Mutating a helical minibinder against rubredoxin

The site on rubredoxin posed a problem of grip. Its cysteine-bearing loops offered a few aliphatic side chains and stretches of exposed backbone, with acidic residues nearby, so a binder had to combine nonpolar contact with well-placed polar groups. The structures were generated by a model, and all effects on binding were predicted from those interfaces rather than measured.

Target sequence: MPDLLSLPEAAAGESQQKQSGTNHGRYQCDICNYVYDPKVGDPDSGIAPGTPWEAVPDDWVCPVCGAGKAEFSPVT

Starting binder, 90 residues: SIEELLRILEILLNILQILQEIVETLFSSEEAKELAKKMKKGKKINRKHIKEAKKEKNSKIKIRRMKKQITRMTKLIKVYIDQIIELANQ

Each step mutated the template, meaning the best design so far, which was kept unless a variant improved on it. Residues belong to the binder unless assigned to the target.

1. K38Y and R72E were introduced together. K38, in helix 2, had rested on target I31, and R72, in helix 3, had lain across target P63, V64, C65 and G66. The change sharply decreased the binder's predicted affinity, and no reliable bound arrangement emerged. A shorter, negative side chain at 72 may have suited this acidic target poorly, but the tyrosine could also have been responsible.

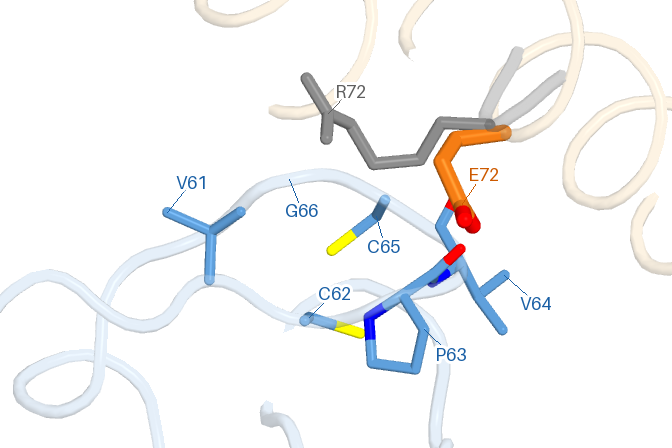
R72E, laid onto the earlier design's pose beside target V61 to G66, with the old side chain gray, the new one orange and target residues blue. Throughout, dashed lines are the polar contacts of just the one model drawn; the text follows the consensus of the predictions, so the two can differ.

2. I45M altered a helix 2 contact with target I31, G66 and A67, while Q83W replaced a helix 3 residue that grazed target C32 and N33. The predicted verdict for binding was impairment. M45 kept the same partners, and W83 settled against C32 and N33. The contacts therefore did not explain the loss, although a more flexible methionine or a bulky indole might have carried a cost.

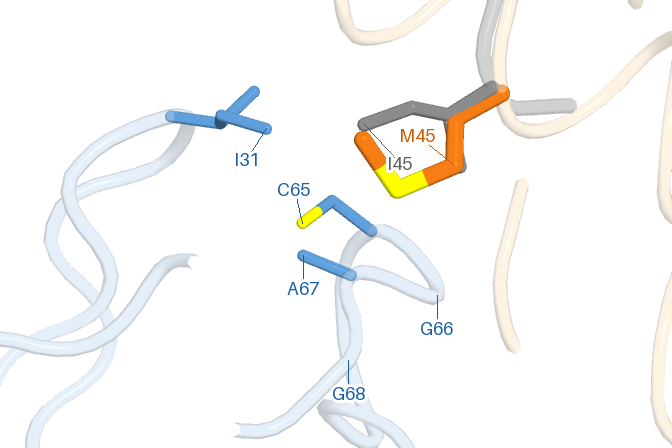
I45M beside target I31 and C65 to G68.

3. N46T, K75E and V79A came next. N46, in helix 2, had hydrogen-bonded to the backbone of target C65. In helix 3, K75 had leaned on target V64, and V79 had brushed target C32 and V64. The result: a far worse predicted binder, with no dependable placement. A lost hydrogen bond, a reversed charge and reduced nonpolar bulk were all plausible causes.

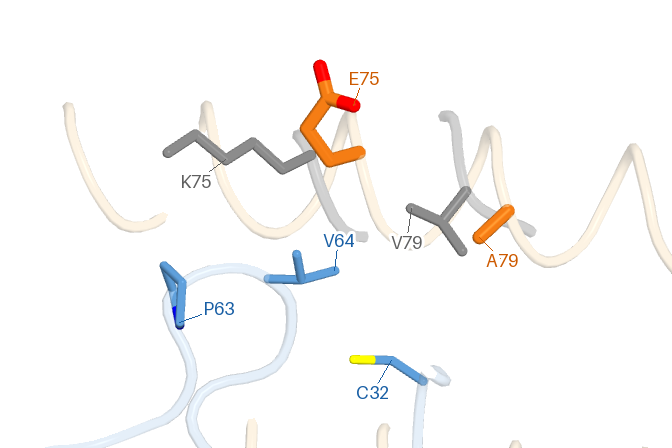
K75E and V79A near target C32, P63 and V64.

4. K75E was paired with L76V. Both original side chains had contacted target V64, and L76 had also reached target C65. The binder bearing this pair fell far below the template in predicted binding and could not be positioned with confidence. Its sharing of K75E with step 3 cast suspicion on the added acid, though valine may also have been too short to replace leucine.

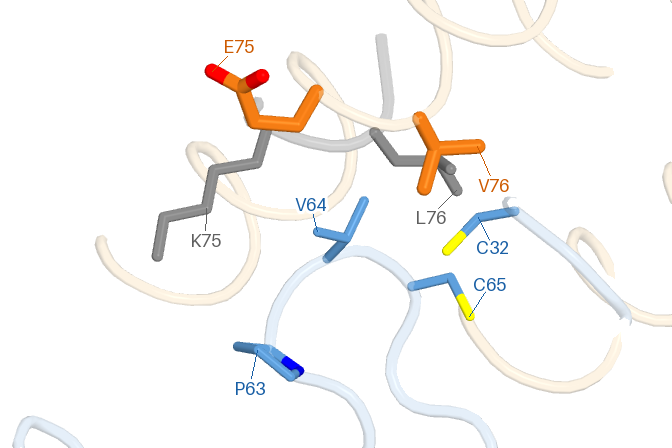
L76V and K75E near target C32 and P63 to C65.

5. G42A and K55A both lay in helix 2, where G42 had only skimmed target I31 and K55 had no lasting partner on the target. The change increased predicted affinity, and this variant became the template. A42 still only skimmed I31 and A55 made no persistent contact, but K41 gained a salt bridge to target E71, and Y80 gained a hydrogen bond to the backbone of target I31. Alanine favors helices much more than glycine does, so a steadier helix 2 was a possible explanation, though neither mutation was tested alone.

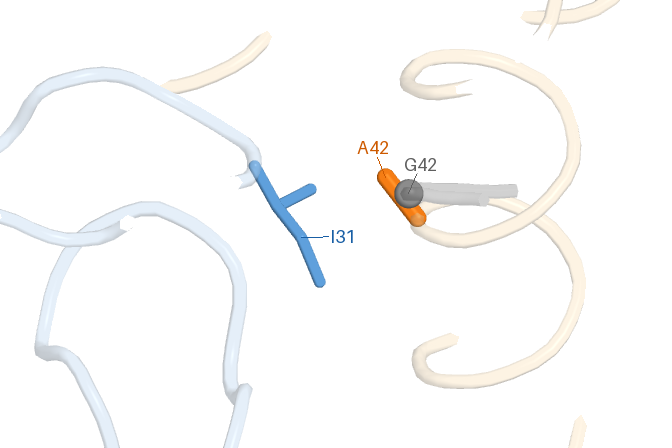
G42A beside target I31.

6. A42Y and M73Q replaced residues in light contact with target I31 and V64, respectively. The predicted verdict was severe impairment, and the model found no convincing complex. A position that had accepted glycine and alanine may have lacked room for tyrosine. Alternatively, the polar glutamine may have disturbed packing around helix 3.

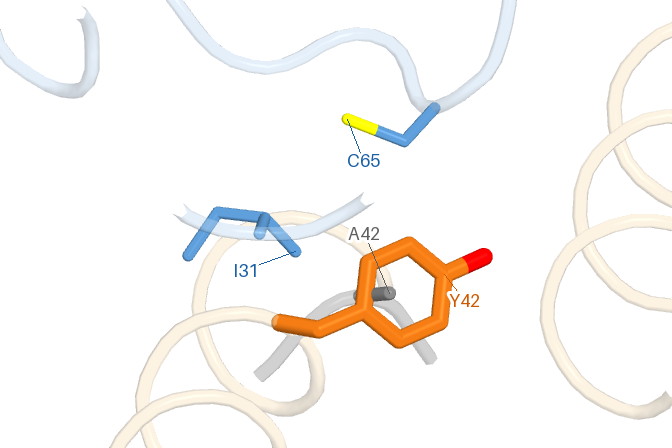
A42Y near target I31 and C65.

7. H49Y, R72V and V79H were combined. H49, in helix 2, had sat against target G66 and hydrogen-bonded to its backbone, R72 had covered target P63 to G66, and V79 had lightly met target C32 and V64. The outcome: a much poorer predicted binder, whose placement was uncertain. Valine lacked arginine's reach and charge, and tyrosine was unlikely to copy histidine's bonding geometry, but the three effects could not be separated.

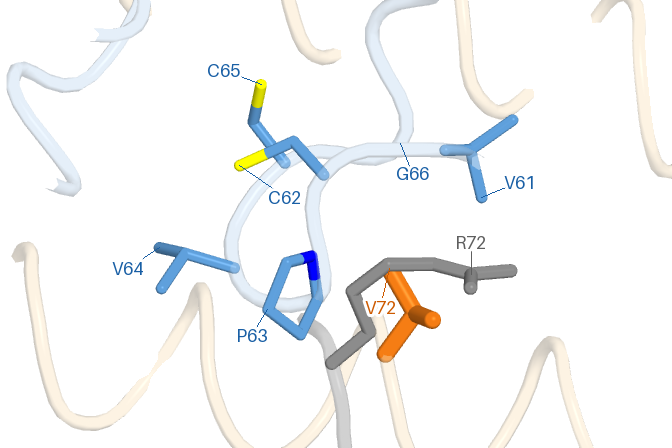
R72V beside target V61 to G66.

8. K78R and D82N changed two helix 3 residues that had not consistently touched the target. The binder bearing them was predicted to perform about like the template. Neither new side chain engaged the target, so removing a negative charge here apparently mattered little.

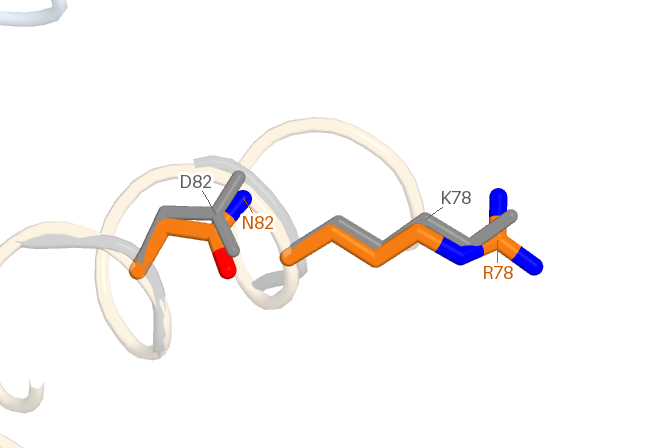
K78R and D82N, with no target residue near enough to be drawn.

9. E30K and K48E reversed two helix 2 charges away from the interface, and K75R replaced the lysine against target V64. The change left predicted affinity essentially unaltered. K30 and E48 stayed clear of the target. R75 kept the V64 contact while adding a salt bridge to target D44 and a hydrogen bond to the backbone of target P63. These bonds brought no net gain, perhaps because exposed polar groups compete with water, and the variant was not carried forward.

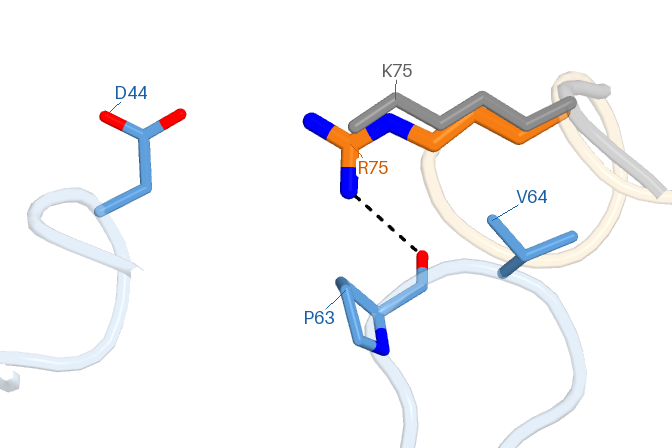
K75R with target D44, P63 and V64.

10. K37R and K51R exchanged two helix 2 lysines, neither in regular contact with the target. The predicted verdict was no appreciable change. The arginines found no partners either, as was reasonable for charge-preserving swaps outside the interface.

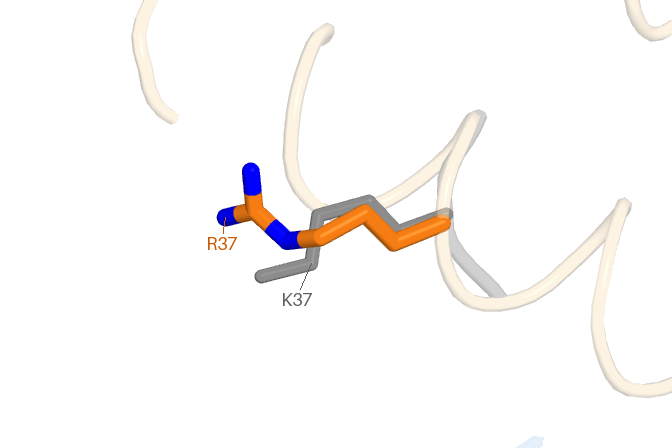
K37R, with no target residue within drawing range.

11. I2M, E4M and E10Q all fell in helix 1, at positions without sustained target contact. The result: about the same predicted binding. The new residues remained off the interface. Elsewhere, K75 lost its contact with target V64, which suggested that this contact was dispensable.

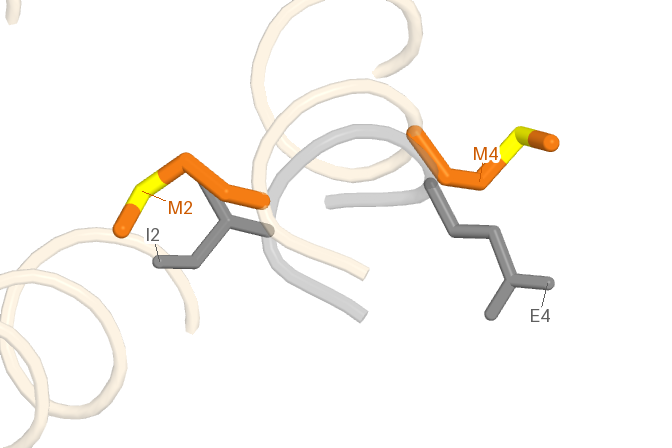
I2M and E4M, with no target residue close enough to show.

12. I45Y and R72L replaced the isoleucine that now rested on target G66 and A67 and the arginine along target P63 to G66. The binder bearing them greatly underperformed the template in the prediction, and no trustworthy complex was obtained. Tyrosine may have crowded the target backbone, or leucine's nonpolar surface may have been an inadequate substitute for arginine's length and charge.

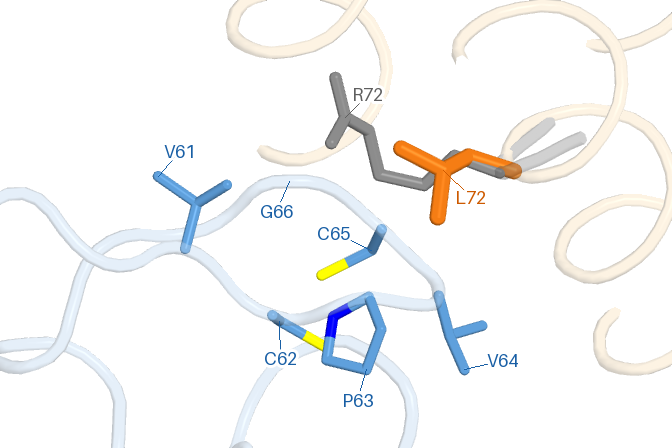
R72L beside target V61 to G66.

13. I2M was tried with Q69N and Q83I. Neither I2 nor Q69, in helix 3, had held a target contact, while Q83 had grazed target C32 and N33. The change increased predicted affinity, and all three mutations entered the template. M2 and N69 made no lasting contacts, I83 only brushed N33, and K75 lost its hold on target V64. These contacts did not account for the gain.

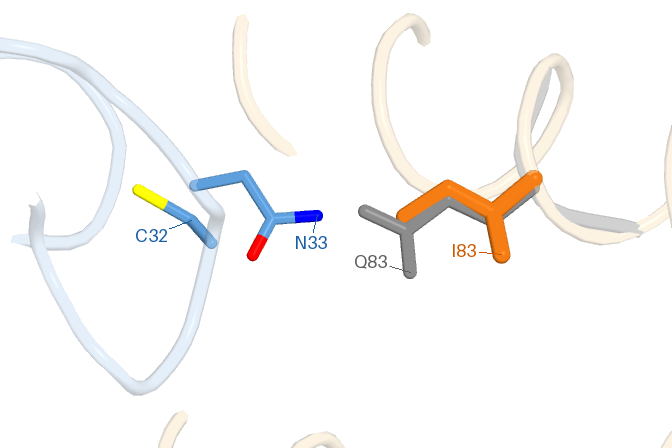
Q83I near target C32 and N33.

14. K41E, K68E and R72F each removed a positive charge. K41 had contacted target I31 and formed a salt bridge with target E71, K68 in helix 3 had just reached target S45, and R72 had spanned target P63 to G66. The predicted verdict was heavy impairment, with the bound position unresolved. Repulsion between E41 and target E71 was a likely contributor, alongside the overall charge shift and the loss of arginine at 72.

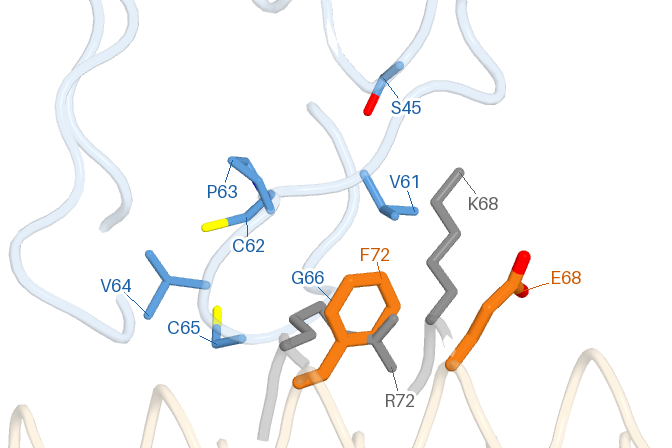
R72F and K68E near target S45 and V61 to G66.

15. K37R, at a position off the interface, accompanied I83Q, which reverted the isoleucine brushing target N33. The outcome: little change in predicted binding. R37 found no partner, and Q83 resumed its faint contact with target C32 and N33. This suggested that isoleucine was not essential to the gain in step 13.

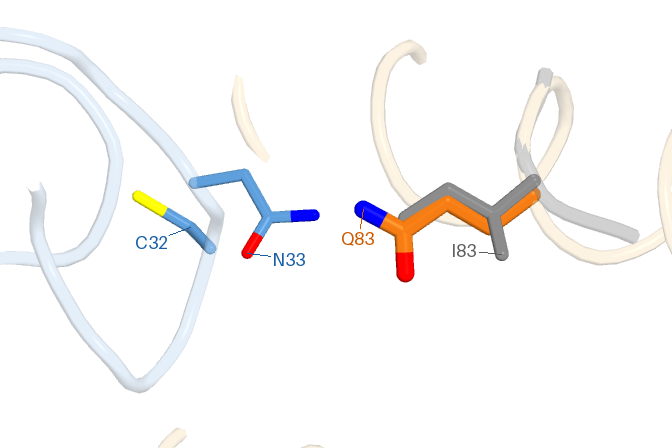
I83Q near target C32 and N33.

16. I83Q, again replacing the light contact with target N33, was paired with L9S, at a helix 1 position that had not engaged the target. The binder bearing both was predicted to roughly match the template. S9 stayed away from the interface and Q83 grazed target C32 and N33, supporting the view that position 83 accepted either glutamine or isoleucine.

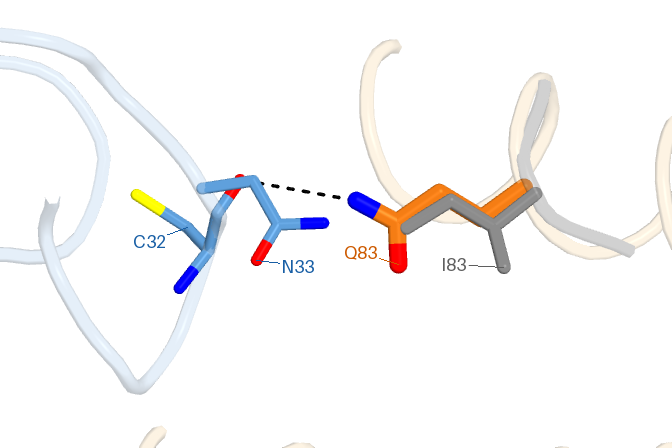
The I83Q mutation with target C32 and N33.

The best design was the template from step 13, carrying I2M, G42A, K55A, Q69N and Q83I. It was predicted to bind far better than the starting design, and its interface was modelled with confidence.

Final binder: SMEELLRILEILLNILQILQEIVETLFSSEEAKELAKKMKKAKKINRKHIKEAKAEKNSKIKIRRMKKNITRMTKLIKVYIDIIIELANQ

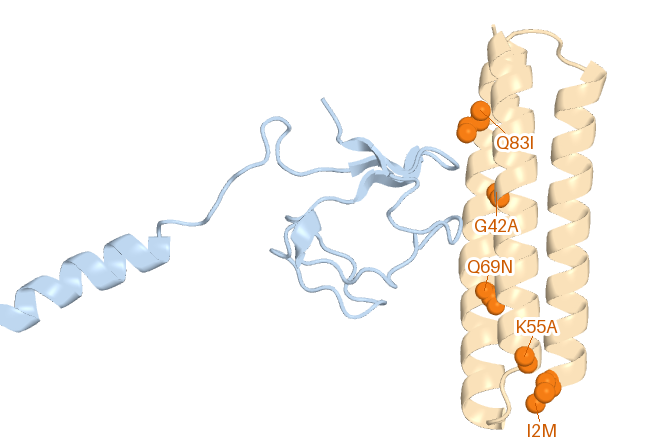
The final complex, with the target pale blue, the binder pale orange and side chains differing from the start as orange spheres.

The predictions favored a binder that held both target loops with helices 2 and 3. Around target I31, they favored long basic side chains at 38 and 41: both contacted I31, while K38 also lay against target D30 and hydrogen-bonded to its backbone, and K41 paired with target E71. Y80 added a hydrogen bond to the I31 backbone, and a small residue at 42 appeared suitable. Along target P63 to A67, they favored aliphatic packing from I45 and L76, polar side chains at N46 and H49 to bond with the C65 and G66 backbone, and the long, positive R72.

The changes to avoid were acids at 41, 72 or 75, tyrosine at 38, 42, 45 or 49, and nonpolar replacements for R72. Each was seen only alongside other mutations, so these warnings remained inferences. Extra contacts alone did not ensure better predicted binding, and both gains came with the main contacting side chains left unmutated.